# A minibinder for the loop and strands of a P-II protein

A tyrosine on a loop, offering both an aromatic face and a hydroxyl, is the landmark of this site on the P-II family nitrogen regulator from Nitrosopumilus sp. Beside it lie strands bearing both hydrophobic and charged side chains. The structures are predictions, and every effect on binding comes from a calculated interface score rather than an experiment.

Target sequence: MKRLETIVKSDRLSNVVHAIRSAGAKGVTVTSIKGQGSGDRPMLRSGRGTTQFRAEYNNMDSVMAIVDDSEVSKIISAITQSCYTGNSGDGLVIVTDVVQVVNIASKKIDSEAL

Starting binder, 88 residues: GDADLDRLFQRIADMVRRALREADPDGKHRVIFFMMAPEQRIFKAVIAKPGKPVKIVAVRYRADGSDLAEVRRRITARVREIVRELNQ

Predicted structure:
């Protein structure tokens, strides 16, 4: 099983949730976050004045889904198509392993828990 | 308010940056994203090394910042662990 964490600007939330569910995800969890990408500083040669980098800071949402390994590529493709508007800072999909899933009511595990 | 949340975000992010500089003097690792979930009081950082799976720092924090010394210790320990794992 994989955990997909999709991080997007809040004005894209509805499109991303729709894409994920339409591609086969059984459920999603939405968390409101403040997000900041890692800013690489350009290397400045001597003789210049101080350059200050202001960290960009966005209201974003994290959309979490737990999916079967076989569904990951399909769902990622649906997310990227949904976000294809080409703006910089379109977001991230973070994929992590899930050791175990247990449904509290049925006590079924992993893919049968969903 | 929002200004307090912004200051808290940057303080915790700076702890991650400092810990990574100290643990990774060759600069082989990057933080690619920081996030804060204020309602859950969770801060995360996503750390990458080229060719390796990403690793996540996740810490809880108090909204009033009263536990930042402990948060710093936990971040430092976790970043060191991540660098060791990714260097294997």

The starting binder lays its first helix against target Tyr57 and pairs its first strand with the target's backbone at Lys34, Gln36 and Ser38. All mutations are in the binder, and each round is compared with the current lead, initially this design.

## The helix and its neighbouring strand

Round 1 combines Leu5Tyr, Ala37Glu and Ile56Val, and predicted binding is greatly reduced. The model finds no reliable placement for the binder. Binder Leu5 had rested on target Lys34, while Ala37 only grazed target Thr31, Ser32 and Ile33. A larger, charged glutamate may fit poorly there, though the mutations cannot be separated.

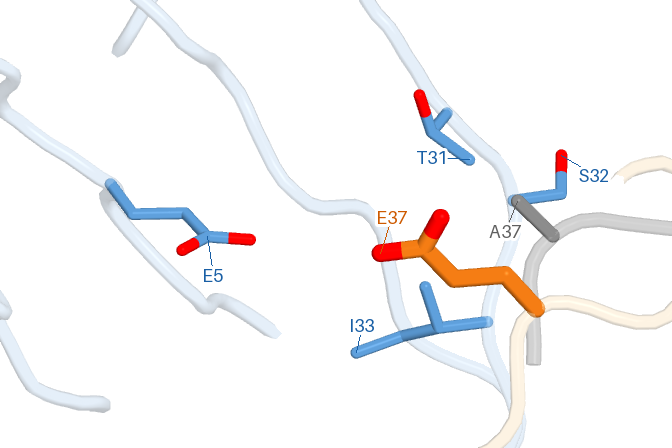
Ala37Glu beside target Glu5, Thr31, Ser32 and Ile33, with the old side chain gray, the new one orange and target residues blue. Only one of the repeated predictions is pictured each time, with dashes for its possible hydrogen bonds; the discussion ignores those that don't recur across predictions.

With Leu5Gln, Asp6Gln and Gln10Leu in round 2, the modelled interaction gets stronger. Binder Gln5 keeps the contact with target Lys34 and adds packing and a hydrogen bond to Tyr57. Binder Gln6 still bonds to that tyrosine and also reaches target Ala55 and Glu56, bonding to the latter's backbone. Binder Leu10 gives up a hydrogen bond to target Gln36 and lies against Glu56. Glutamine's length and its ability to both donate and accept hydrogen bonds plausibly suit this loop. All three mutations enter the current lead.

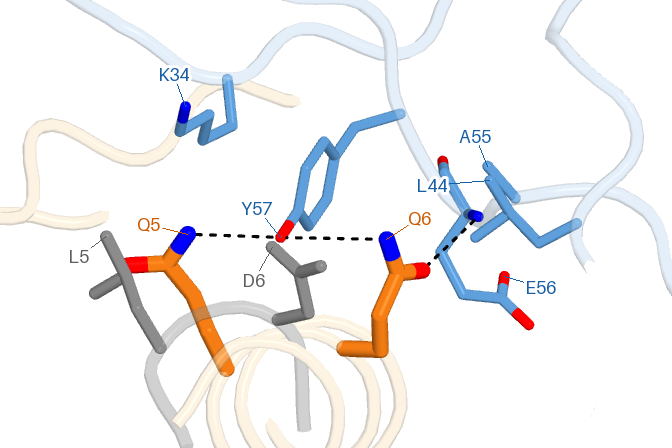
Asp6Gln and Leu5Gln with target Lys34, Leu44, Ala55, Glu56 and Tyr57.

## The paired strands

Round 3, Leu10Arg with Phe34Arg and Met36Asp, is far inferior by the score and yields no trustworthy complex. Binder residues 34 and 36 had paired with the backbone of target Gln36 and Lys34. Backbone bonds need no particular side chain, but aspartate favors strands poorly and could disturb the pairing.

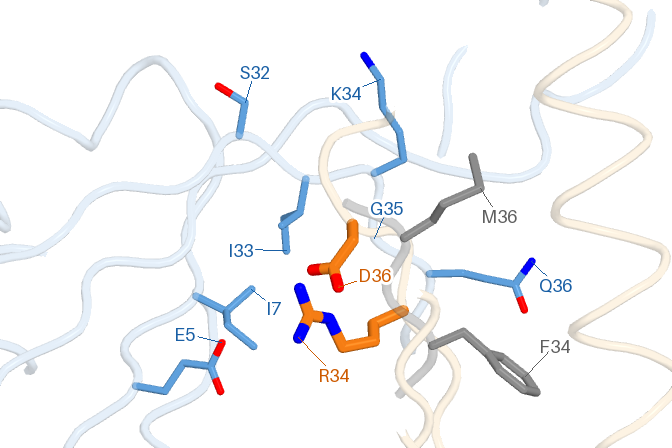
Phe34Arg and Met36Asp, laid onto the earlier pose, near target Ile33, Lys34, Gly35 and Gln36.

Arg17Asn, Phe33Asp and Met35Phe, in round 4, are predicted to impair binding severely. The pose becomes uncertain. Binder Phe33 had nestled among target Ile7, Gly35, Gln36, Gly37, Met60 and Leu92, a largely nonpolar patch where a carboxylate would be costly to bury. Binder Met35, against target Ile7 and Ile33, and Arg17, bonded to target Gln36, are replaced too and may share the blame.

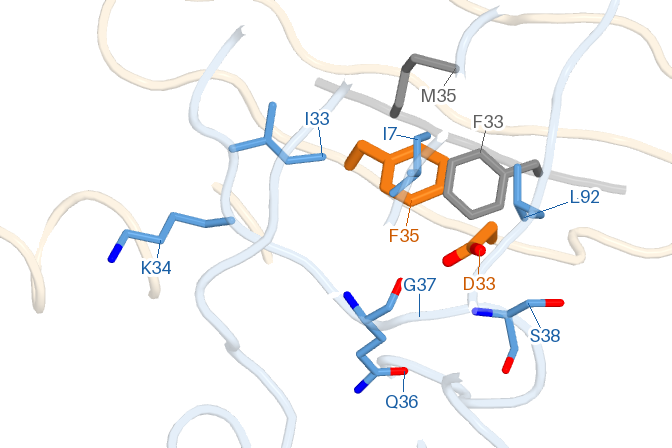
Met35Phe and Phe33Asp with target Ile7, Ile33, Gln36 and Leu92.

Round 5 brings Gln6Met, Arg17His and Met36Trp, leaving the design much less likely to bind, by the model. No convincing arrangement emerges. Methionine cannot reproduce binder Gln6's hydrogen bonds to the target loop, and the shorter histidine may not reach target Gln36.

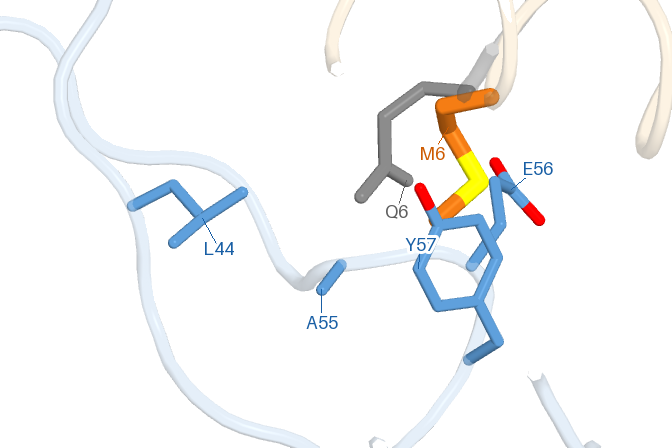
Gln6Met, superposed on the earlier pose, with target Leu44, Ala55, Glu56 and Tyr57.

## The face of the sheet

Round 6 introduces Asp2Glu, Phe34Leu and Ile56Tyr, and predicted binding is improved. Binder Asp2 only brushed target Tyr57, whereas the longer glutamate hydrogen-bonds to it. Binder Tyr56 turns a marginal contact with target Ile94 into packing and bonds to target Arg3 and Glu5, its ring and hydroxyl apparently suiting this mixed surface. Binder Leu34 preserves the contacts with target Gln36, and Val46 now meets target Ile94. The set is carried forward as the current lead.

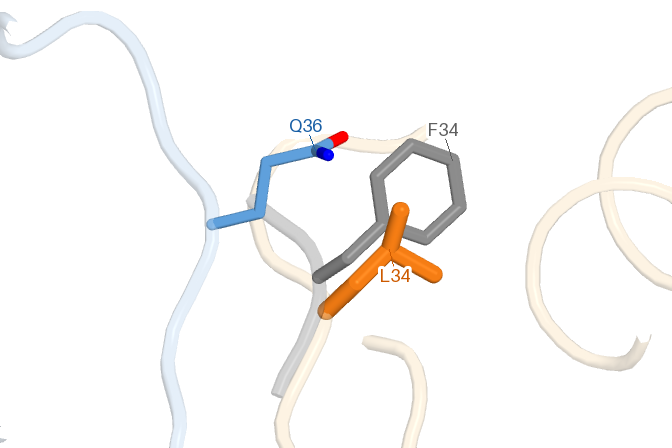
Phe34Leu beside target Gln36.

The modelled interaction gets weaker in round 7, with Leu34Ile, Pro38Ala and Lys44Arg. Binder Ile34 keeps the backbone pairing but no longer packs against target Gln36, and Ala38 loses proline's contact with target Lys34. The binder's two helix glutamines also loosen their hold on target Tyr57. Binder Arg44 gains a salt bridge to target Glu5 but remains near the positive Arg3, which may offset it.

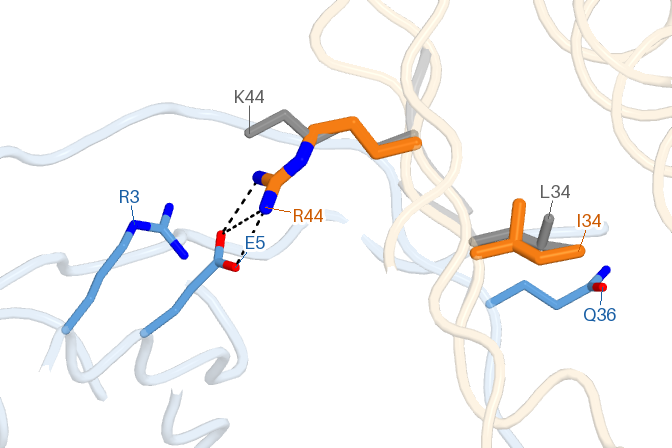
Leu34Ile and Lys44Arg with target Arg3, Glu5 and Gln36.

## The loop and the hydrophobic patch

Round 8 tries Gln5Leu, Gln6Asp and Leu34Ala, and the result is far inferior by the score. Restored binder Leu5 has no stable partner, Asp6 touches only target Tyr57, and Ala34 retains just its backbone pairing. Binder Glu2 leaves the tyrosine for a salt bridge with target Lys34, and binder Lys44 forms one with target Glu5. These charge pairs seem a poor substitute for the lost hydrogen bonds and packing.

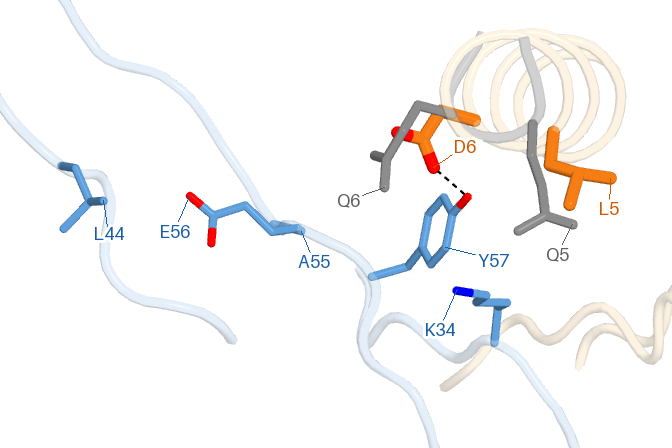
Gln6Asp and Gln5Leu with target Lys34, Leu44, Ala55, Glu56 and Tyr57.

Gln5Gly, Phe33Asn and Ala37Val sharply reduce predicted binding in round 9. Binder Asn33 keeps only target Leu92 from the patch that phenylalanine covered. Binder Gly5 scarcely reaches target Tyr57, and Gln6 loses its bond to that ring's hydroxyl-bearing residue. Binder Val37 stays as peripheral as alanine, so the losses at the patch and loop are the likelier causes.

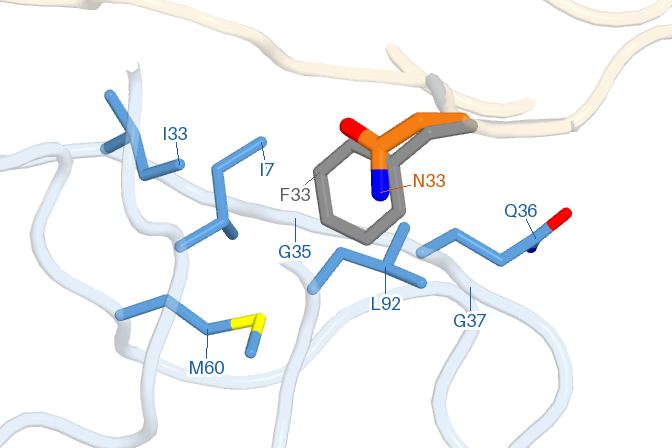
Phe33Asn among target Ile7, Ile33, Gly35, Gln36, Gly37, Met60 and Leu92.

Round 10 combines Leu10Gln, Arg17Ala and Met35Arg, which are predicted to impair binding heavily. The model cannot settle on a complex. Alanine cannot supply binder Arg17's hydrogen bond to target Gln36, and arginine would put a charge where binder Met35 lay against hydrophobic target Ile33.

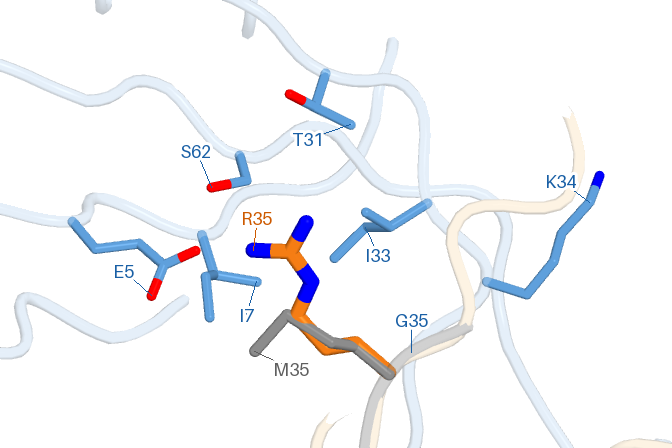
Met35Arg, laid onto the earlier pose, near target Glu5, Ile7, Thr31 and Ile33.

After Phe9Lys, Leu10Tyr and Pro38Asp in round 11, the modelled interaction is much weaker. Binder Phe9 had packed against target Gln36, Glu56 and Tyr57, but lysine only skims Lys34 and Tyr57. Binder Tyr10 contacts target Arg54 instead of Glu56, and Asp38 hardly meets target Lys34 despite their opposite charges. Binder Glu2 and Gln5 both lose their bonds to target Tyr57, suggesting that the phenylalanine helps seat the helix.

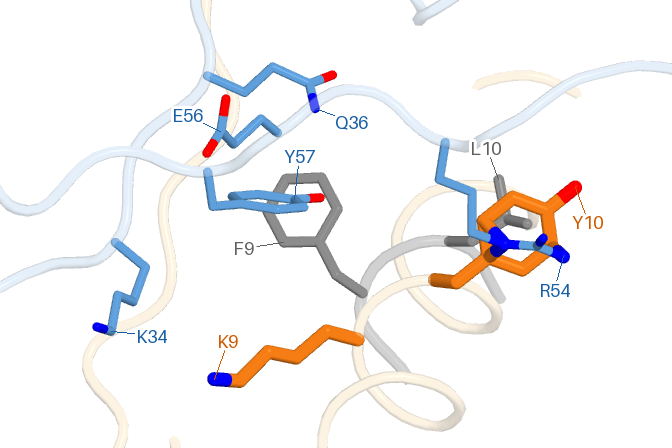
Phe9Lys and Leu10Tyr with target Lys34, Gln36, Arg54, Glu56 and Tyr57.

## Around the strand contacts

Round 12, with Leu10Asn, Leu34Phe and Lys44Leu, is inferior by the score. Binder Asn10 still touches target Glu56, and Phe34 keeps both pairing and packing with target Gln36. Binder Leu44 removes the like charge near target Arg3 but finds no lasting partner. The contacts do not explain the decline.

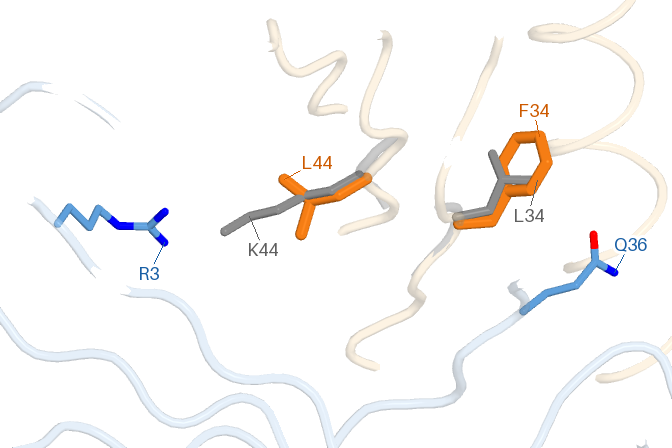
Leu34Phe and Lys44Leu with target Arg3 and Gln36.

Gln6Arg, Leu34Glu and Tyr56Gln make the round 13 design far less likely to bind, by the model. Its placement is unresolved. Arginine may be too long for the niche binder Gln6 occupies by target Leu44, Ala55 and Tyr57, and glutamine lacks the ring that binder Tyr56 rests on target Ile94.

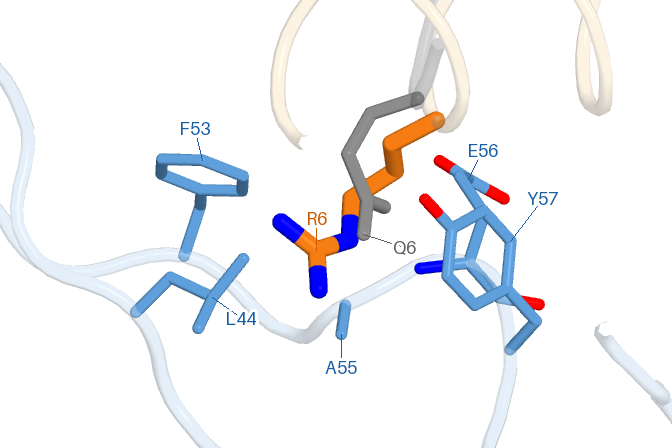
Gln6Arg, superposed on the earlier pose, with target Leu44, Phe53, Ala55, Glu56 and Tyr57.

In round 14, Phe9Met, Arg17Tyr and Tyr56Lys reduce predicted binding drastically. No dependable pose remains. The binder loses an aromatic ring at the loop and another on the sheet, where lysine could pair with target Glu5 but might be repelled by Arg3.

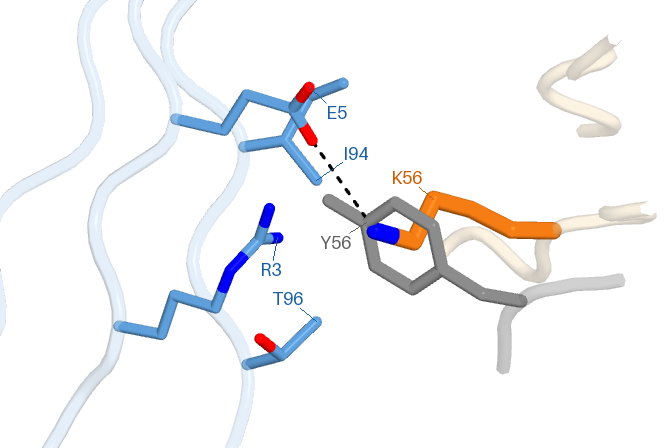
Tyr56Lys near target Arg3, Glu5, Ile94 and Thr96.

## The margins and centre of the site

Round 15 tests Glu2Thr, Leu10Asp and Ala37Thr, and the modelled interaction weakens. Binder Thr2 no longer bonds to target Tyr57, and Asp10 loses touch with target Glu56, perhaps through charge repulsion. Binder Gln6 also drops its hydrogen bonds to the loop, while Thr37 still only grazes the target strand.

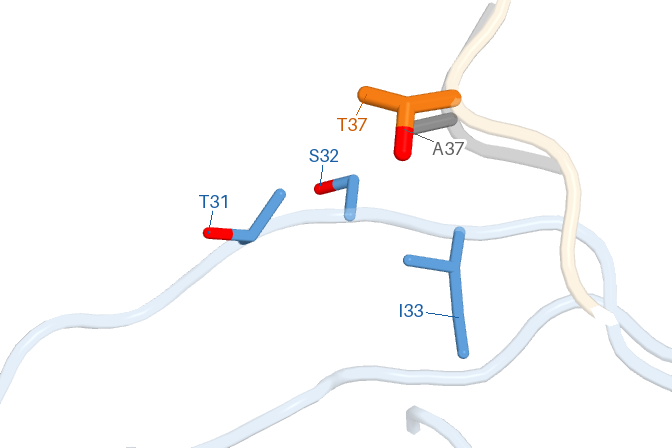
Ala37Thr beside target Thr31, Ser32 and Ile33.

Gln5Arg, Phe33Ser and Ala37Pro are predicted to impair binding greatly in round 16. The model offers no credible docking. Serine, like the other small polar replacements for binder Phe33, would leave the target's hydrophobic patch poorly covered, and proline may distort the pairing strand.

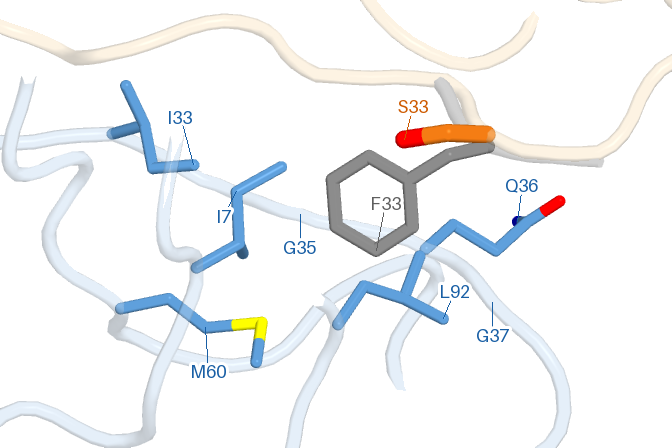
Phe33Ser, laid onto the earlier pose, among target Ile7, Gly35, Gln36, Gly37, Met60 and Leu92.

Round 17 applies Arg17Met, Ile32Phe and Val54Met and proves far inferior by the score. Here too the pose is uncertain. Binder Ile32 and Val54 had only fringed the target, near Leu92 and Ile94 respectively, so larger side chains might crowd the interface or the binder's own fold. Methionine also forfeits binder Arg17's bond to target Gln36.

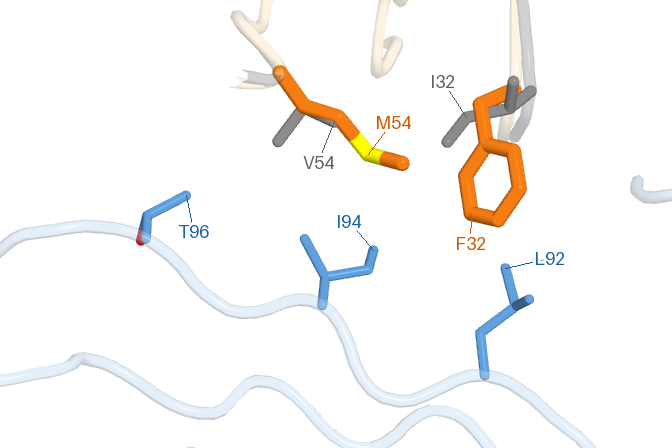
Ile32Phe and Val54Met, superposed on the earlier pose, with target Leu92, Ile94 and Thr96.

## What the target asks of a binder

The best design is the round 6 lead, carrying Asp2Glu, Leu5Gln, Asp6Gln, Gln10Leu, Phe34Leu and Ile56Tyr. It is far superior to the start by the score, and its interface is confidently predicted.

Final sequence: GEADQQRLFLRIADMVRRALREADPDGKHRVIFLMMAPEQRIFKAVIAKPGKPVKYVAVRYRADGSDLAEVRRRITARVREIVRELNQ

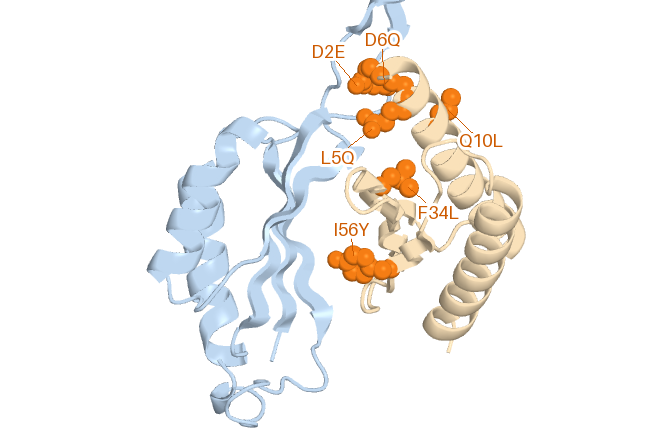
The final complex, target pale blue and binder pale orange, with side chains that differ from the start as orange spheres.

The predictions favor a helix that surrounds target Tyr57 with long hydrogen-bonding side chains, as binder Glu2, Gln5 and Gln6 do, backed by aromatic Phe9 and nonpolar Leu10. They also favor backbone pairing from binder positions 34 and 36 to target Gln36 and Lys34. Along that binder strand, Phe33 covers the patch around target Ile7, Met60 and Leu92, Met35 meets target Ile33, and Leu34 and Pro38 add packing. Binder Tyr56 supplies a ring for target Ile94 and hydrogen bonds for Arg3 and Glu5, while binder Arg17 reaches target Gln36.

Since mutations always come in groups, each preference is an inference. The model disfavors variants with small polar residues at binder position 33, charges at 34 to 36, shortened side chains around target Tyr57, or replacements for binder Phe9, Arg17 or Tyr56. Added salt bridges do not rescue predicted binding when packing and hydrogen bonds at the loop are lost.